Q: A lone tryptophan stands out in this site, on a target helix near a largely hydrophobic surface. The target is an HU family DNA-binding protein from Alloprevotella, and the starting design is a 66-residue helical minibinder.

Target: MLKYKLVSRANPRKRNEKQFYAQLTGVQTIKRCDFLSLLEKRSSMSSADVKSFLDALEFELMHRLANGISIRLGDLGSFRATIRSVGAVNKKDYDQRKYIKGVNVRFRPSAKWMREKSKTGELISFETVGKA

Starting binder: SISGDSASELKQAFYDAVRNGDLERLIEVLEVAAKRLEEDGDPRAAFFYELVEAMREGVREAERRQ

This is the structural model for those sequences.
Amino acid sequence: MLKYKLVSRANPRKRNEKQFYAQLTGVQTIKRCDFLSLLEKRSSMSSADVKSFLDALEFELMHRLANGISIRLGDLGSFRATIRSVGAVNKKDYDQRKYIKGVNVRFRPSAKWMREKSKTGELISFETVGKA
Amino acid sequence: SISGDSASELKQAFYDAVRNGDLERLIEVLEVAAKRLEEDGDPRAAFFYELVEAMREGVREAERRQ
Repeated sequence: MLKYKLVSRANPRKRNEKQFYAQLTGVQTIKRCDFLSLLEKRSSMSSADVKSFLDALEFELMHRLANGISIRLGDLGSFRATIRSVGAVNKKDYDQRKYIKGVNVRFRPSAKWMREKSKTGELISFETVGKA
Repeated sequence: SISGDSASELKQAFYDAVRNGDLERLIEVLEVAAKRLEEDGDPRAAFFYELVEAMREGVREAERRQ
């Protein structure tokens, strides 16, 4: 179950108007080693079918994210769920059936990966691997 | 192509990308997964395409903050 709180934010179309939006709260985290262990356990019980591995992968991702659990993959980054909400003028008028429009997945690359990519991009010399 | 033609090879490529911290390779593996499901008419392909787009957007957003 995703837990949320109501936060006041400016209306994107009218800067000086503030409305209340749902923001995900109480996020927990599963780390890379634990997530990979869950995948290995689930997928090792299946046949060599590609769908069996993909079913395990989808299940573990969806299950964690749908329960407000962030998935941190170390040097790659992390996944988390976010709530897509429209604004309500008053907190008392907020009704999750009307104002919560969906759930999105967001990914944030790690700072380490961003540093290494930038460094590589600055230092890589390019050579044409010619076609003969 | 080494052939992401079997569950073993796709699974191994996924684990290798995660262990090596190779985000670009991980995105490629997940997109192959989406295409395999799409070829089979499996509606779960949409989940993997959305995951790939989230990863690409996350990189773009991080680059804008540099």

How are the binder's mutations judged?

A: Each variant is compared with the parent sequence, the best design so far. Every structure and every verdict on binding comes from computation, with nothing measured.

Q: What does F48M do?

A: It underperforms in silico. F48, in the binder's third helix, lies against the target's L54, L57 and E58. Methionine keeps the leucines but loses E58. Despite small gains elsewhere, a flexible chain probably fills this space less well than a broad ring.

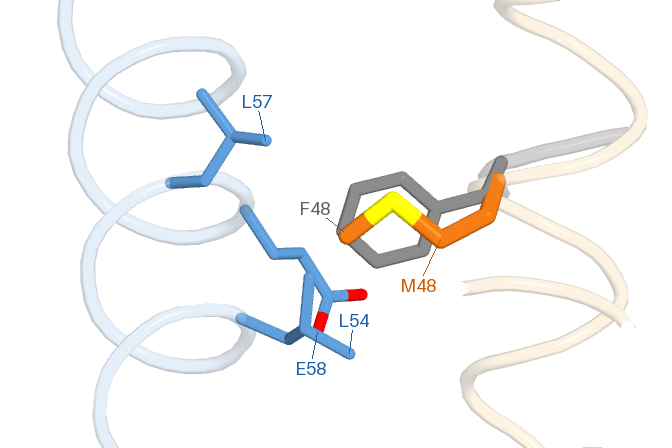
F48M near target L54, L57 and E58, with the old side chain gray, the new one orange and target residues blue. Each close-up shows one of several predicted models, with close polar atoms joined by dashes; the text goes by what most predictions agree on, which may be fewer bonds.

Q: And G58Y, further along that helix?

A: Predicted binding is sharply reduced. The glycine only grazes the target's F107 and P109, and with tyrosine the binder cannot be placed reliably. There may be no room for a ring.

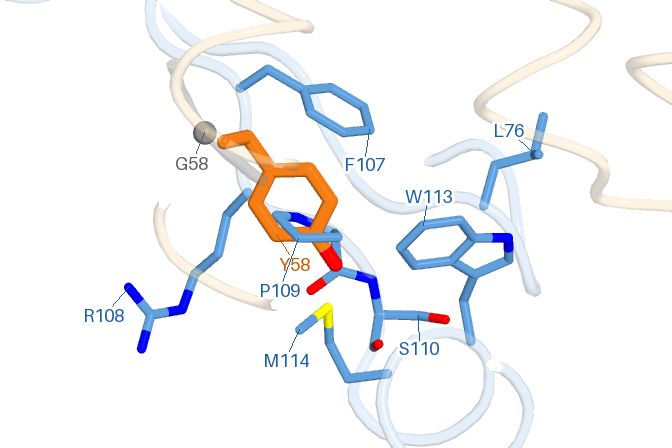
G58Y overlaid on the parent's pose, near target F107, P109 and W113.

Q: How does E63Y fare?

A: It ranks about level with the parent sequence. Near the binder's C-terminus, glutamate skims the target's M114 and K117. Tyrosine settles against M114, and binder E24 meets target W113, without evident benefit.

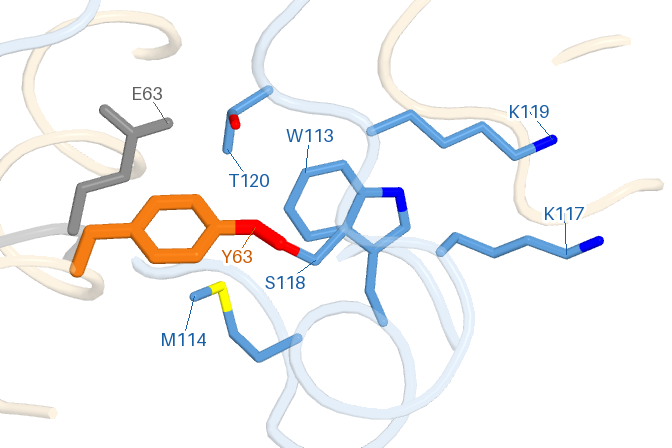
E63Y beside target W113, M114 and K117.

Q: What about F14Y, in the first helix?

A: The modelled interaction gets weaker. F14 nestles among the target's L39, F53 and L57, and tyrosine loses L57. Its hydroxyl is probably costly in such oily surroundings and may shift the ring.

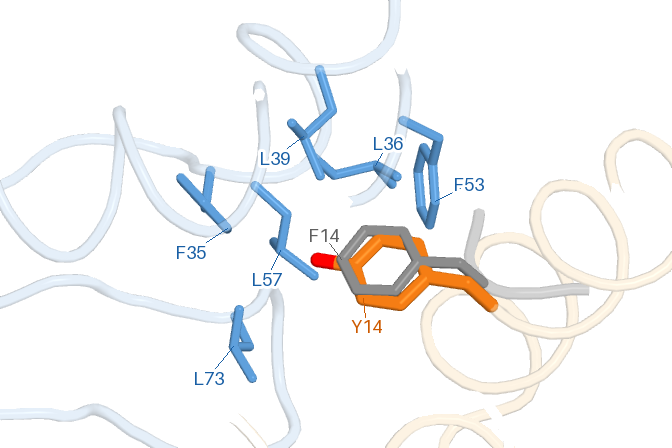
F14Y among target L39, F53 and L57.

Q: Does S6G matter?

A: Predicted binding is essentially unchanged. This loop serine just brushes the target's V50, and glycine makes no lasting contact, so the side chain seems dispensable.

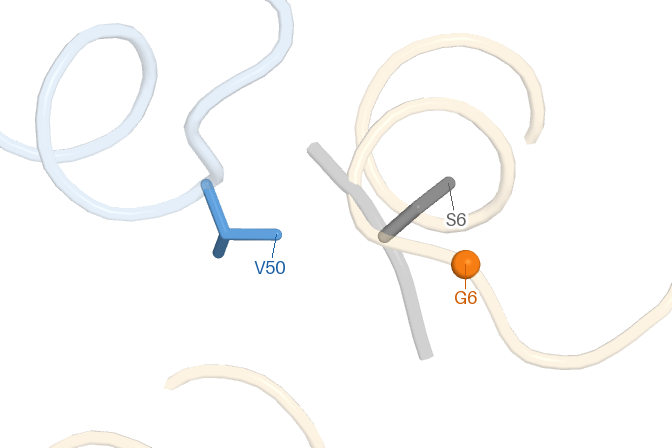
S6G near target V50.

Q: What happens with L23A?

A: It is predicted to destabilize the complex. From the second helix, leucine spans the target's L76, F107 and W113, while alanine reaches only W113. New contacts from binder Y15 and V18 apparently fail to repay that lost hydrophobic coverage.

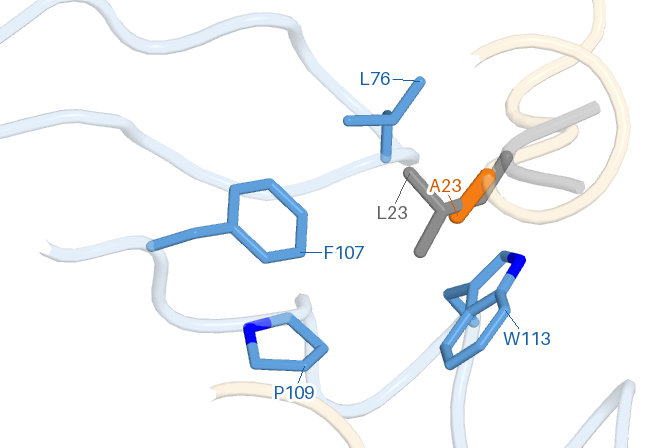
L23A facing target L76, F107 and W113.

Q: And M55Q?

A: This variant ranks far lower. M55, in the third helix, rests against the target's F79 and F107, and glutamine leaves no dependable model of the complex. The side chains are similar in length, which suggests the trouble is burying a polar amide against aromatic rings.

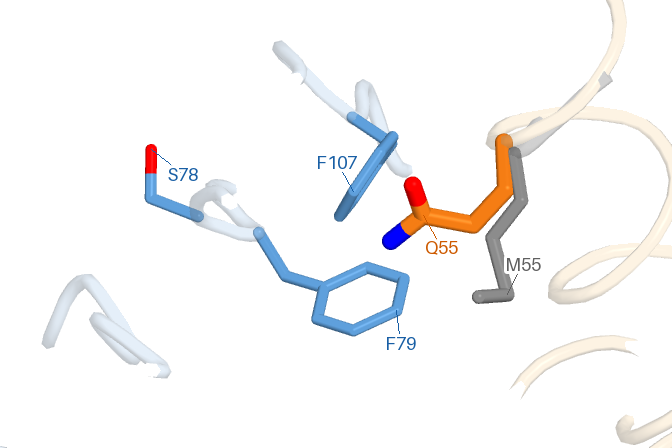
M55Q overlaid on the parent's pose, near target F79 and F107.

Q: What comes of A62Y?

A: The modelled interaction holds roughly steady. Late in the third helix, alanine already meets the target's P109 and M114, and tyrosine adds A111. Target W113 gains contacts with binder G21 and E24 but loses V59, so the changes may cancel.

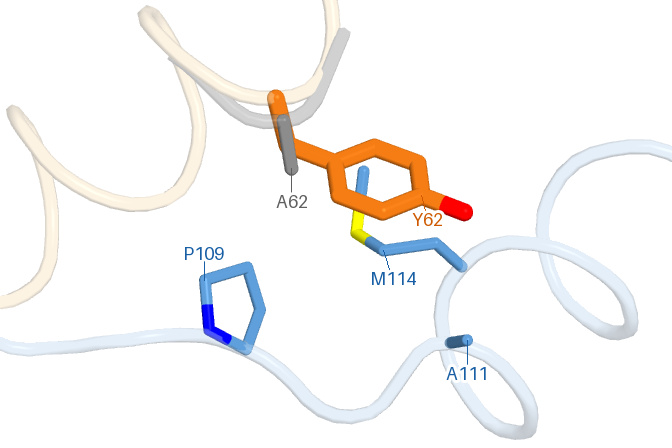
A62Y beside target P109, A111 and M114.

Q: What about reversing a charge with E63R?

A: The ranking hardly moves. Arginine only skims the target's M114 and loses glutamate's faint contact with K117. With acidic, aromatic and basic residues faring alike, this position appears to contribute little.

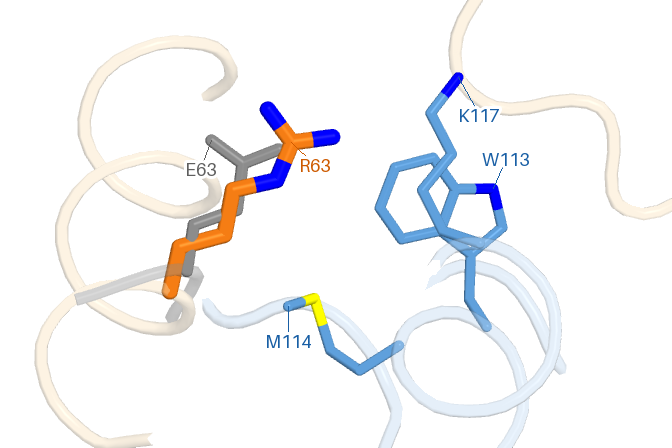
E63R near target M114 and K117.

Q: How does L51T compare?

A: Predicted binding is reduced. This third-helix leucine bridges the target's L61 and F79, whereas threonine retains only F79. Being shorter, more polar and less suited to helices could each count against it.

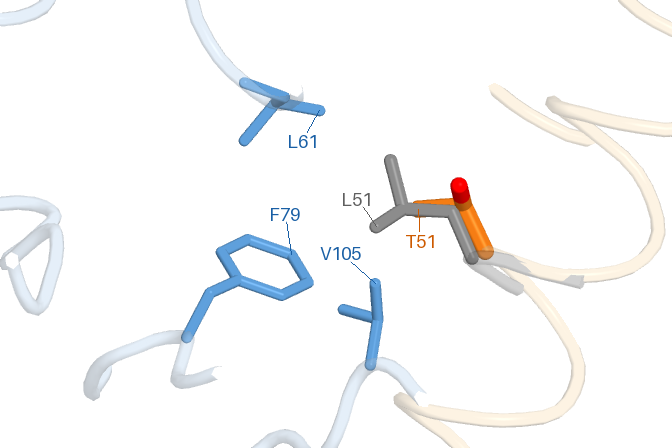
L51T with target L61, F79 and V105.

Q: What does G58N give?

A: It underperforms badly in silico. Where glycine sits close to the target's F107 and P109, even a modest polar side chain leaves the binder's placement uncertain.

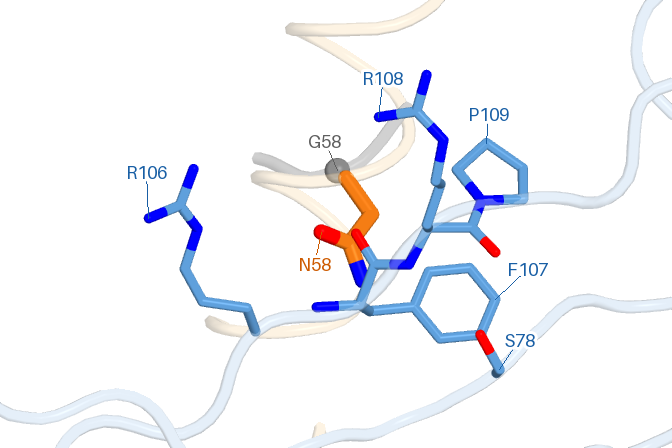
G58N overlaid on the parent's pose, near target F107, R108 and P109.

Q: And G58F?

A: It too ranks far lower, again without a trustworthy arrangement of the chains. Polar and nonpolar replacements share this outcome, so the likely issue is space: glycine lets the helix approach the target's F107 and P109 closely.

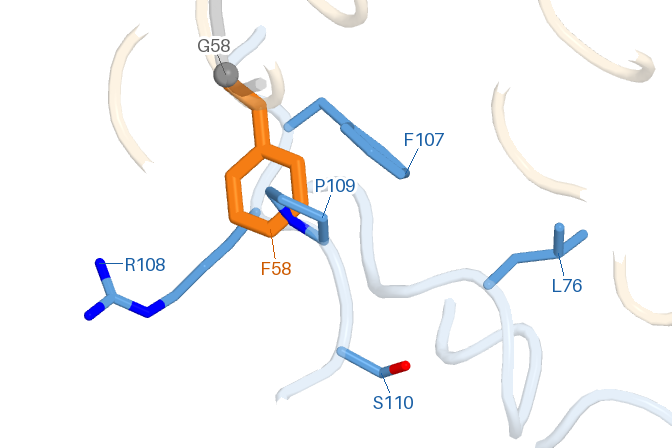
G58F overlaid on the parent's pose, near target L76, F107 and P109.

Q: What about A54F, one helical turn earlier?

A: It is predicted to destabilize the complex severely. Alanine lightly touches V105 and F107 on a target strand, and phenylalanine yields no reliable bound structure. This light contact may also mark a tight gap.

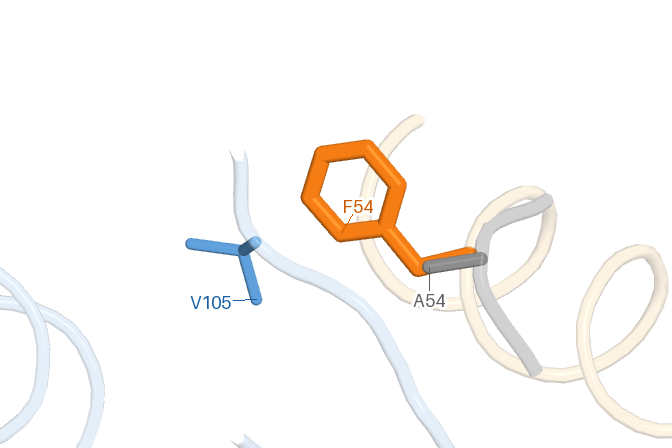
A54F overlaid on the parent's pose, near target V105.

Q: Does R36V change anything?

A: Predicted binding stays about the same. This second-helix arginine grazes the target's V50, and valine has no persistent partner, so little seems to be at stake.

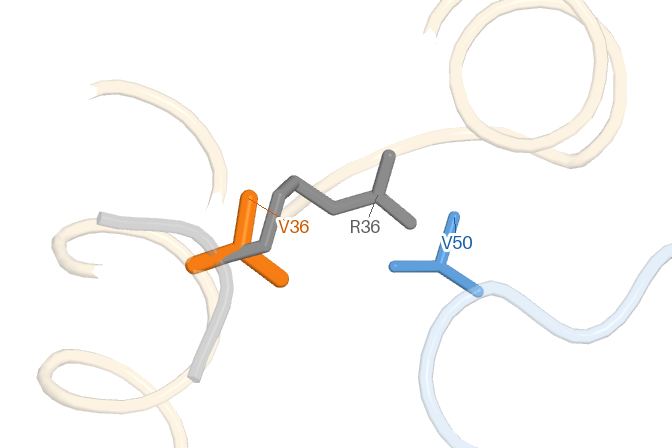
R36V near target V50.

Q: How does G21L fare?

A: It outperforms the parent sequence in silico. In the loop between the first two helices, glycine makes only glancing contact with the target's L76 and W113. Leucine lies against both and also reaches D75, K112 and E116. It plausibly fills an open hydrophobic space with a charged rim. G21L joins the parent sequence.

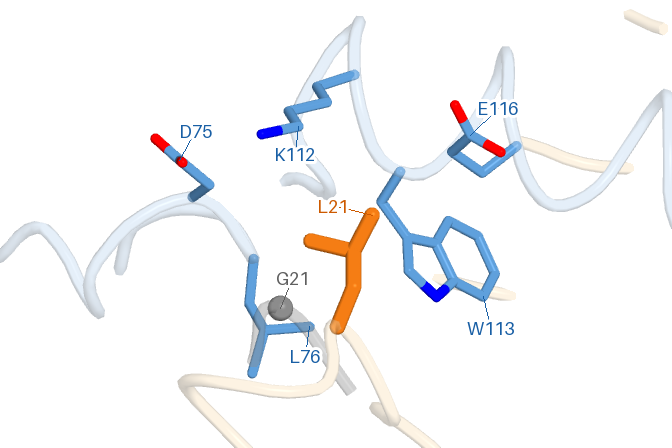
G21L among target D75, L76, K112, W113 and E116.

Q: And L26F on that background?

A: Predicted binding is improved. Leucine, in the second helix, hardly reaches the target's L73 and L76. Phenylalanine engages both and adds F35, probably filling spare room. The first helix also adjusts: binder K11 trades a hydrogen bond to target S43 for one to the backbone of target L39, which binder F14 no longer touches. L26F is kept.

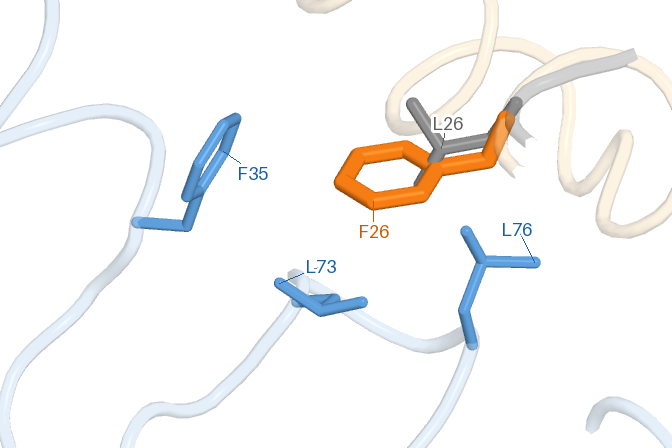
L26F against target F35, L73 and L76.

Q: Which design comes out best overall?

A: G21L+L26F, which ranks far higher than the starting design and has a confidently predicted interface.

Final binder: SISGDSASELKQAFYDAVRNLDLERFIEVLEVAAKRLEEDGDPRAAFFYELVEAMREGVREAERRQ

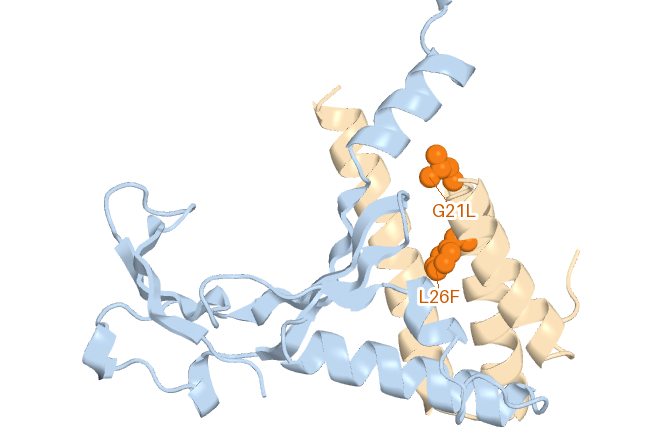
The final complex, with the target pale blue, the binder pale orange and the mutated side chains as orange spheres.

Q: What does this target want from a binder?

A: The predictions favor nonpolar side chains sized to the available space. On the binder, that means leucine at 21 and 23 around the target's L76 and W113, and phenylalanine at 26 against its F35, L73 and L76. They also favor keeping binder F14 and F48 by the target's L57, and binder L51 and M55 by its F79.

Modelled salt bridges border this core, including binder D42 to target K51, R44 to D55 and E58, and E61 to R106, though no variant tests them. Binder positions 6, 36, 62 and 63 tolerate the substitutions tried.

The predictions argue against shrinking the core side chains, making them polar, or adding bulk at binder A54 and G58. Light contact alone does not show where to build: it seems to mean spare room at 21 and 26, but a close fit at 54 and 58, where alanine and glycine are favored.